# Antibody Fv replacements against glutathione S-transferase D1

The target is the GST N-terminal domain of Drosophila melanogaster glutathione S-transferase D1.

Target sequence: MVDFYYLPGSSPCRSVIMTAKAVGVELNKKLLNLQAGEHLKPEFLKINPQHTIPTLVDNGFALWESRAIQVYLVEKYGKTD

Starting Fv, numbered sequentially along each chain: VH: QVQLVQSGAEVKKPGSSVKVSCEASGVTVKTGAYSWVRQAPGQGLEWMGGIIPVLGSLNYAQKFQGRVTITADGLTSTVYMELSRLRSEDTAVYFCARLRFRPEGPGQYTWIWGQGTMVTVSA VL: DIQMTQSPSSLSASVGDRVTITCRASQSIGYTLNWYQQKPGKAPSLLIFSASFLQSGVPSRFSGSGSGTDFTLTISSLQPEDFATYYCQQYSISYLTFGQGTKVEIK

Every structure and outcome here is a computed prediction, and none is an experimental measurement.

## Heavy-chain Phe101 to Arg and Arg102 to His, light-chain Thr32 to His

The starting design is the template. In CDR-H3, heavy-chain Phe101 rests against target Phe61, Leu63, Ala68, Val71 and Tyr72, and heavy-chain Arg102 grazes Phe61. Light-chain Thr32, in CDR-L1, hydrogen-bonds to target Gln50 and contacts Trp64.

Relative to the template, this candidate is predicted to bind far worse. No reliable pose emerges. Putting a charge on the hydrophobic patch is a plausible cause, though no replacement is isolated.

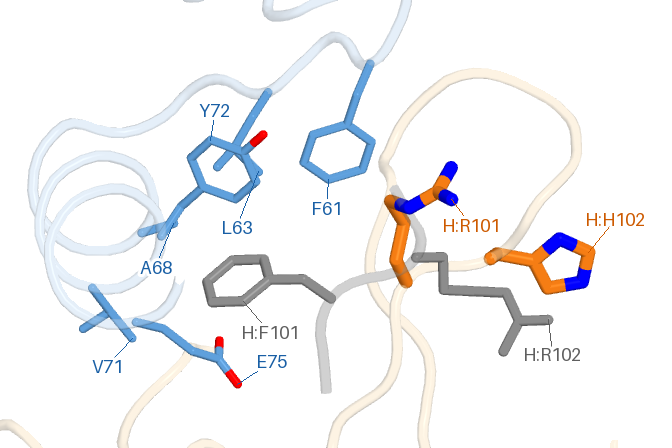
Heavy-chain Phe101 to Arg and Arg102 to His near target Phe61, Leu63 and Tyr72, with old side chains gray, new ones orange and target residues blue. Dashes in these pictures mark polar contacts in a single prediction; the description keeps to bonds found in a majority of the models.

## Light-chain Ile29 to Val

This CDR-L1 isoleucine only brushes target Gln50. With valine in its place, predicted binding suffers badly, and the Fv cannot be placed with confidence. So faint a contact does not explain the loss; perhaps the larger side chain supports the loop's shape.

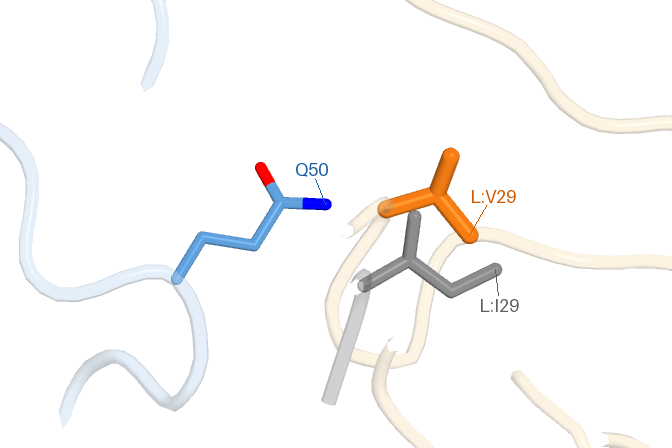
Light-chain Ile29 to Val near target Gln50, overlaid on the template's pose.

## Heavy-chain Ser57 to Gly and Phe101 to Leu, light-chain Thr32 to Arg

Heavy-chain Ser57, in CDR-H2, hydrogen-bonds to target Arg67. Heavy-chain Phe101 covers the hydrophobic patch, and light-chain Thr32 meets target Gln50 and Trp64.

Modelled binding deteriorates sharply versus the template, leaving no dependable pose. Leucine may underfill the patch, or arginine may crowd Gln50.

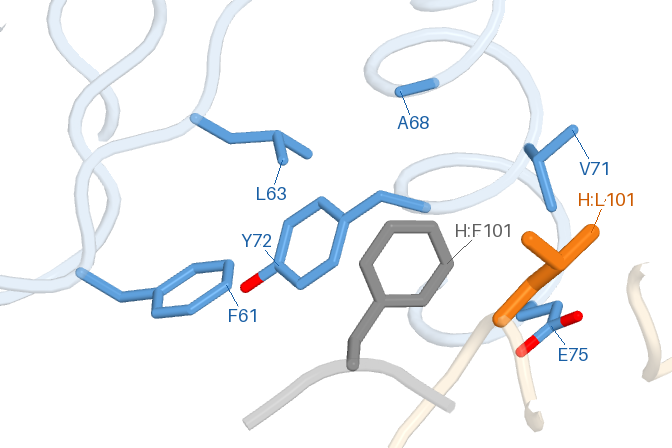
Heavy-chain Phe101 to Leu near target Phe61, Leu63 and Val71, overlaid on the template's pose.

## Light-chain Gly30 to Arg

This CDR-L1 glycine makes marginal contact with target Pro49. Should the binder carry arginine here, its affinity is expected to rise.

The new side chain lies against target Gln50 and His51, probably reaching surface that glycine cannot cover. This candidate becomes the template.

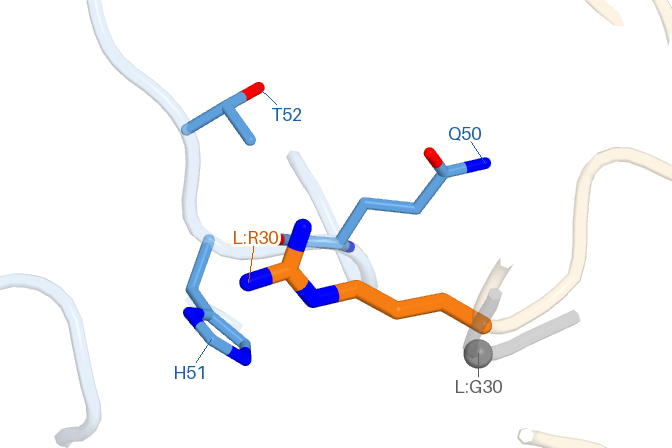
Light-chain Gly30 to Arg near target Gln50 and His51, with the previous binder overlaid on the new pose.

## Heavy-chain Phe101 to Leu and Tyr109 to Val, light-chain Arg30 to Thr

In this template, heavy-chain Phe101 reaches target Glu75 as well as the hydrophobic patch. Heavy-chain Tyr109, also in CDR-H3, hydrogen-bonds to target Glu65, and light-chain Arg30 contacts target Gln50 and His51.

Set against the template, the candidate's computed binding is judged far worse. Its placement is uncertain. Valine cannot supply tyrosine's hydroxyl, and losing two aromatic rings probably thins the CDR-H3 contact surface.

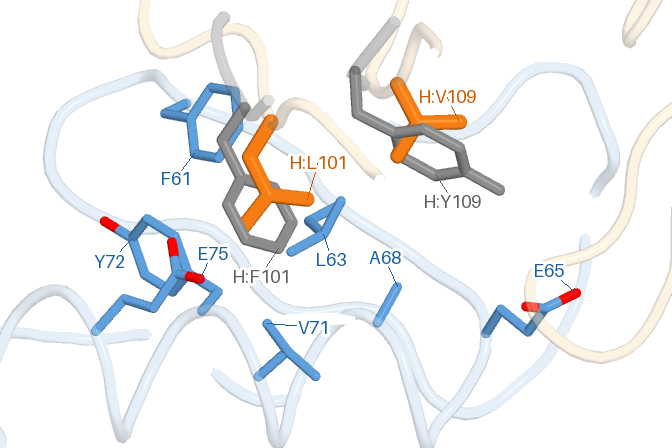
Heavy-chain Phe101 to Leu and Tyr109 to Val near target Phe61, Leu63 and Glu65.

## Heavy-chain Thr28 to Leu and Leu55 to Gln, light-chain Ser94 to Tyr

Heavy-chain Thr28, in CDR-H1, skims target Thr80, while heavy-chain Leu55, in CDR-H2, leans on target Arg67, Gln70 and Val71. Light-chain Ser94, in CDR-L3, just reaches Arg67.

Introduce these replacements and the prediction is a steep decline in binding, with no trustworthy pose. Polar glutamine may suit this helix face less than leucine does, and tyrosine may be too bulky beside Arg67.

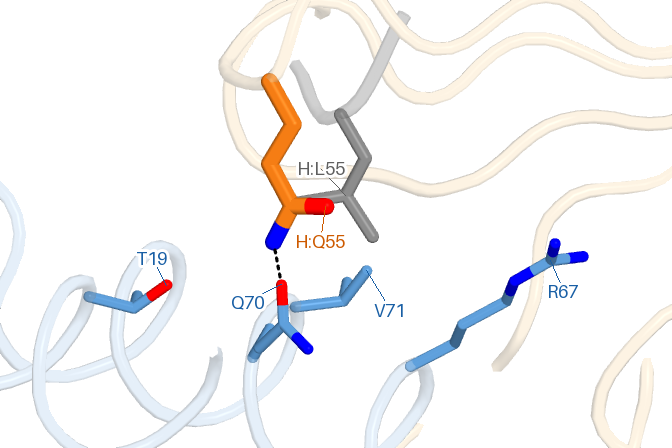
Heavy-chain Leu55 to Gln near target Arg67, Gln70 and Val71.

## Heavy-chain Gly32 to Leu, Phe101 to Leu and Gly107 to Asp

The backbone of heavy-chain Gly32, in CDR-H1, hydrogen-bonds to target Glu75. In CDR-H3, Phe101 occupies the hydrophobic patch and Gly107 grazes target Phe61.

Relative to the template, this candidate is expected to bind far worse. No clear pose results. Every candidate with leucine at heavy-chain 101 fares poorly, which suggests the ring matters, although that replacement is never tested alone. Replacing two glycines could also strain the loops.

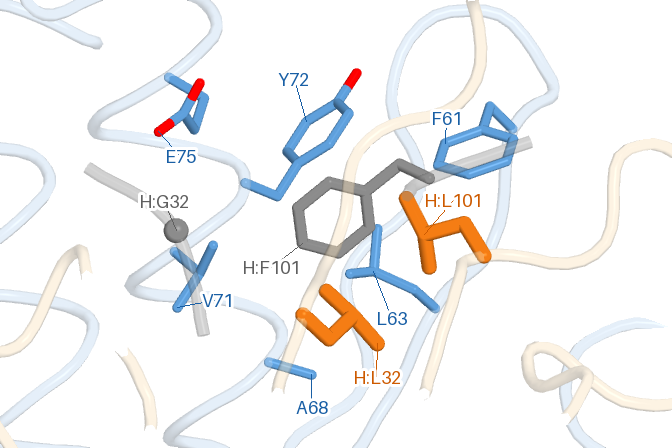
Heavy-chain Phe101 to Leu and Gly32 to Leu near target Phe61, Tyr72 and Glu75.

## Heavy-chain Ser57 to Gly, light-chain Arg30 to Gly and Thr32 to Ser

Heavy-chain Ser57 hydrogen-bonds to target Arg67. Light-chain Arg30 contacts target Gln50 and His51, and light-chain Thr32 now rests on Gln50 without a hydrogen bond.

With these replacements, predicted binding improves. Light-chain Ser32 hydrogen-bonds to Gln50, which the restored light-chain Gly30 only brushes, and heavy-chain Gly57 makes no lasting contact. Smaller residues may let the loops settle better, but the credit cannot be divided. This candidate becomes the template.

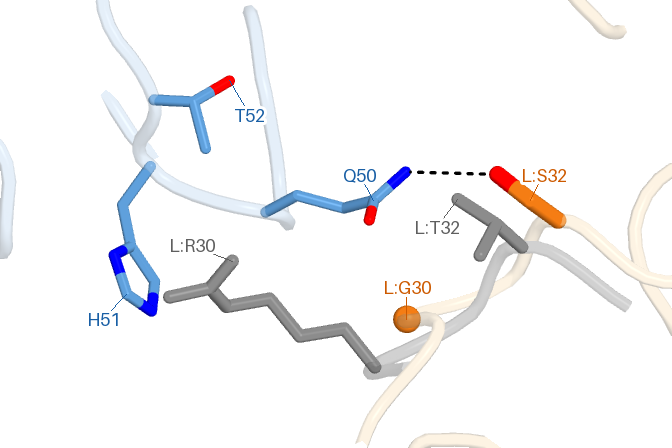
Light-chain Arg30 to Gly and Thr32 to Ser near target Gln50 and His51.

## Heavy-chain Gly57 to Thr

This CDR-H2 glycine has no consistent contact with the target. With threonine, modelled binding deteriorates greatly versus the template.

Threonine grazes target Arg67, and nearby heavy-chain Leu55 loses its contact with target Val71. A branched side chain may shift a loop that accommodates glycine or the earlier serine.

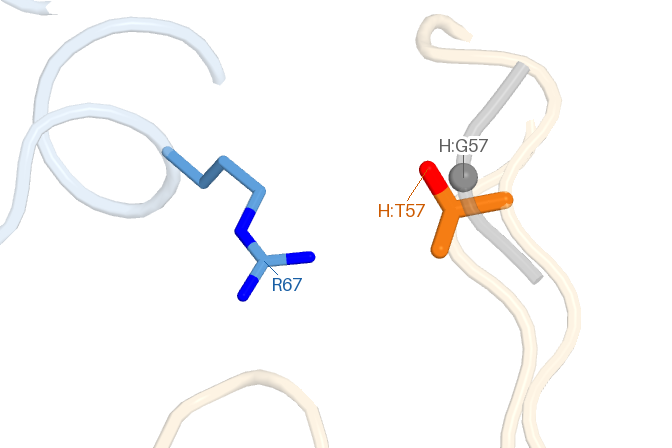
Heavy-chain Gly57 to Thr near target Arg67.

## Light-chain Tyr95 to Ser

This CDR-L3 tyrosine makes no persistent target contact. Should the binder carry serine here, its predicted affinity falls a long way.

Serine does not engage the target either, and the hydrogen bond from light-chain Ser32 to target Gln50 disappears. The ring may brace the binding loops from within the Fv.

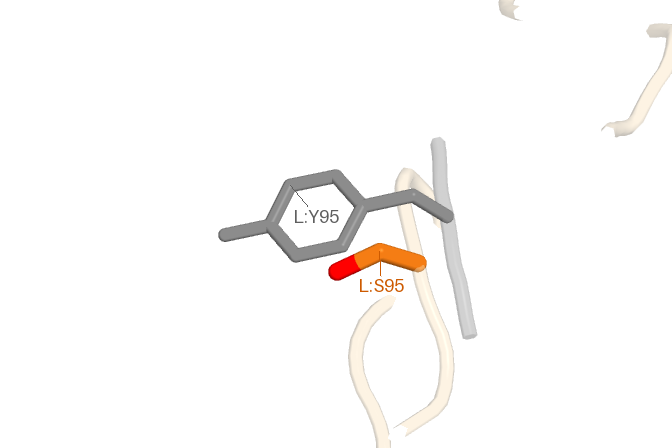
Light-chain Tyr95 to Ser, with no target residue near enough to draw.

## Heavy-chain Gly57 to Thr and Arg100 to Ser, light-chain Phe53 to Arg

These residues lie in CDR-H2, CDR-H3 and CDR-L2 respectively, and none touches the target consistently. Compared with the template, the candidate's computed binding is judged much worse.

There is no reliable pose to inspect. Threonine at heavy-chain 57 is damaging alone and could account for the result, so the other replacements remain undecided.

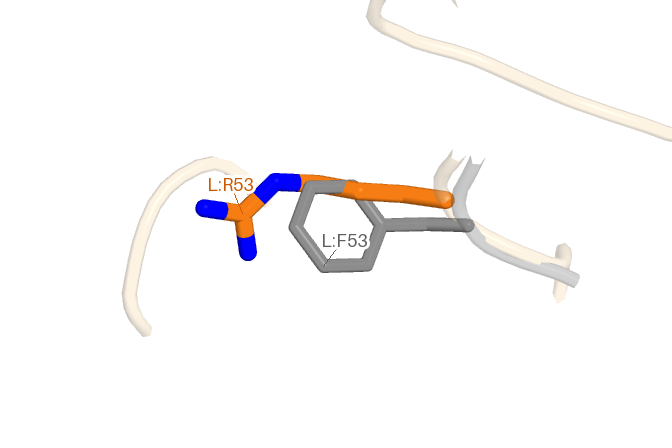
Light-chain Phe53 to Arg, overlaid on the template's pose, with no target residue near enough to draw.

## Heavy-chain Arg102 to Pro

This CDR-H3 arginine lightly touches target Phe61. Introduce proline and what follows is a large decline in predicted binding, with the pose unresolved.

Proline restricts the backbone and removes an amide hydrogen, so it may distort the stretch that presents neighbouring heavy-chain Phe101.

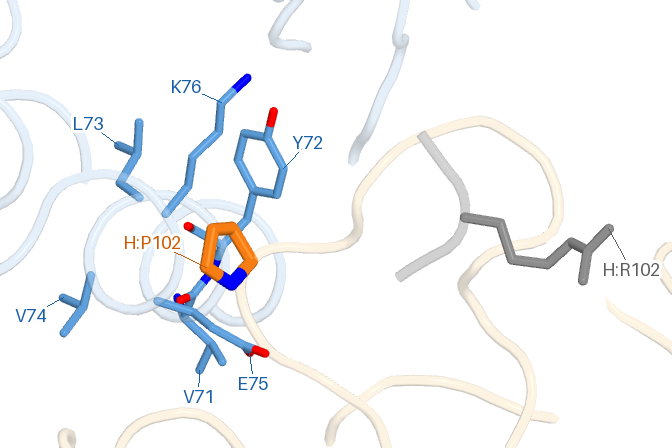
Heavy-chain Arg102 to Pro near target Val71, Tyr72 and Glu75, overlaid on the template's pose.

## Heavy-chain Lys30 to Arg, Val54 to Ile and Gly107 to Tyr

Heavy-chain Lys30, in CDR-H1, has no stable target contact. Heavy-chain Val54, in CDR-H2, sits against target Val74, and heavy-chain Gly107 skims target Phe61.

Relative to the template, this candidate is modelled as binding far worse. Heavy-chain Tyr107 gains contact with target Trp64, but heavy-chain Arg30 and Ile54 hold none. Heavy-chain Leu55 and light-chain Ile93 both lose target Val71. The added bulk may tilt the Fv away from the helix, costing more than the new contact returns.

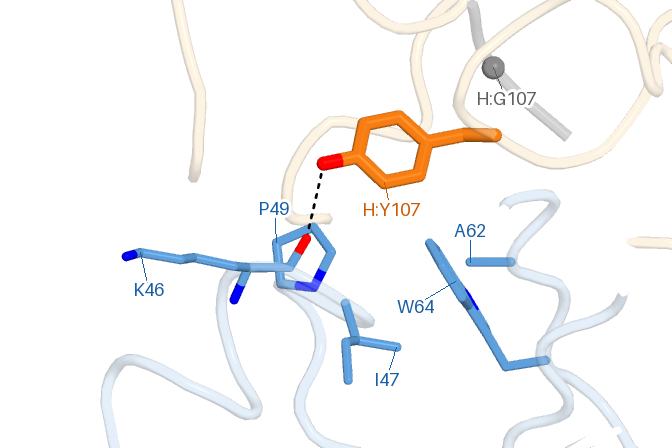
Heavy-chain Gly107 to Tyr near target Pro49, Ala62 and Trp64.

## Heavy-chain Pro103 to Ile and Gln108 to Leu, light-chain Ser94 to Glu

In CDR-H3, heavy-chain Pro103 rests on target Phe61, and heavy-chain Gln108 lies along target Leu63 and Trp64. Light-chain Ser94 brushes target Arg67.

With this combination, predicted binding suffers heavily, and no convincing pose appears. Losing proline may loosen CDR-H3. Any attraction between the new glutamate and Arg67 seems insufficient to compensate.

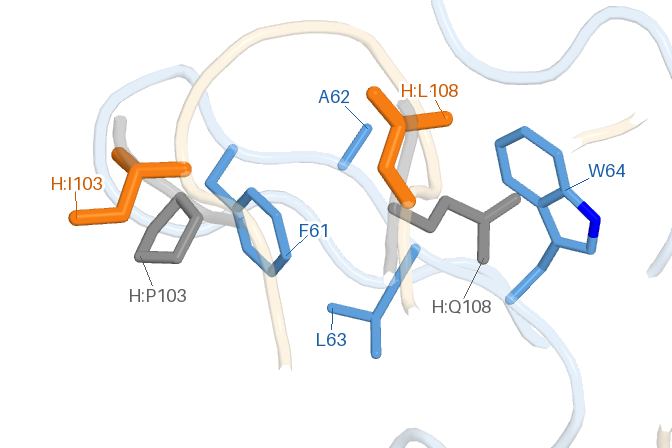
Heavy-chain Gln108 to Leu and Pro103 to Ile near target Phe61, Leu63 and Trp64.

## Heavy-chain Thr28 to Ser and Glu104 to Arg, light-chain Gln55 to Glu

These residues, in CDR-H1, CDR-H3 and CDR-L2 respectively, make no sustained target contact in the template. With all three replaced, modelled binding holds about steady.

Heavy-chain Ser28 grazes target Thr80, the other two stay unengaged, and heavy-chain Leu55 loses target Val71. That loss therefore need not be costly in itself. The replaced positions may be tolerant, though opposing effects could cancel. The template is retained.

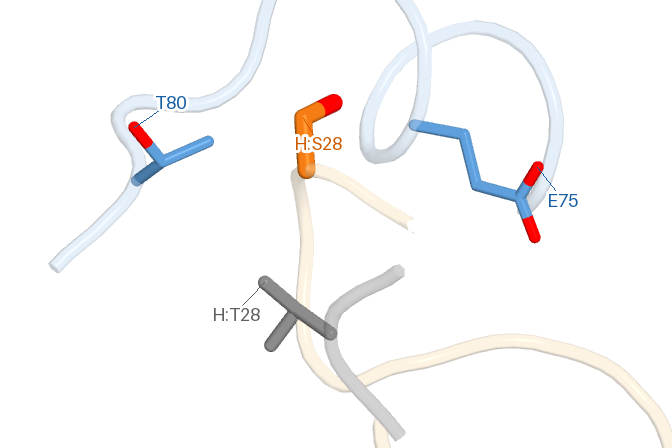
Heavy-chain Thr28 to Ser near target Glu75 and Thr80, with the template overlaid on the new pose.

## The final design

The best design is the candidate combining heavy-chain Ser57 to Gly with light-chain Arg30 to Gly and Thr32 to Ser. Because light-chain 30 reverts, it differs from the start only at heavy-chain Gly57 and light-chain Ser32. It is predicted to bind far better than the start, with moderate confidence in the modelled interface.

Final Fv: VH: QVQLVQSGAEVKKPGSSVKVSCEASGVTVKTGAYSWVRQAPGQGLEWMGGIIPVLGGLNYAQKFQGRVTITADGLTSTVYMELSRLRSEDTAVYFCARLRFRPEGPGQYTWIWGQGTMVTVSA VL: DIQMTQSPSSLSASVGDRVTITCRASQSIGYSLNWYQQKPGKAPSLLIFSASFLQSGVPSRFSGSGSGTDFTLTISSLQPEDFATYYCQQYSISYLTFGQGTKVEIK

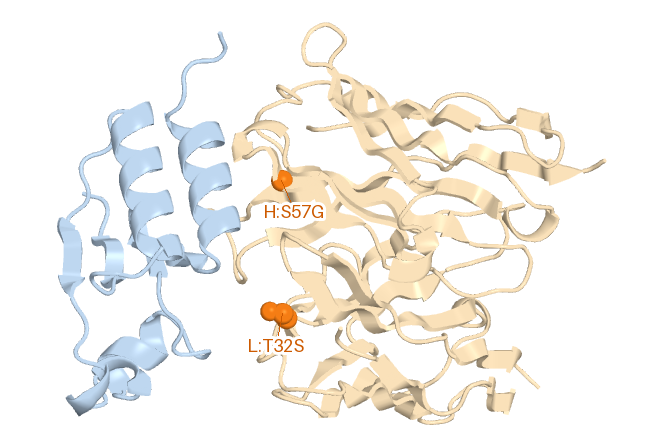
The final complex, with the target pale blue, the binder pale orange and side chains that differ from the start as orange spheres.

## What the predictions favor

The predictions favor an aromatic ring at heavy-chain 101, spanning target Phe61, Leu63, Val71 and Tyr72. Heavy-chain Pro103, Gln108 and Tyr109 extend that contact along the target's strand. Aliphatic side chains suit the helix from target Arg67 to Val74, as supplied by heavy-chain Ile52, Val54 and Leu55 and light-chain Ile93.

Polar contacts surround this core. Heavy-chain Arg98 forms a salt bridge with target Glu75, while heavy-chain Tyr109 and the light-chain Ile93 backbone hydrogen-bond to target Glu65. A small hydroxyl side chain at light-chain 32, facing target Gln50, is favored together with glycine at heavy-chain 57.

Single replacements argue against threonine at heavy-chain 57, proline at heavy-chain 102, valine at light-chain 29 and serine at light-chain 95, although these positions scarcely meet the target. Less certainly, the combined replacements argue against charge or a smaller side chain at heavy-chain 101, large side chains at light-chain 32, and added bulk at heavy-chain 107.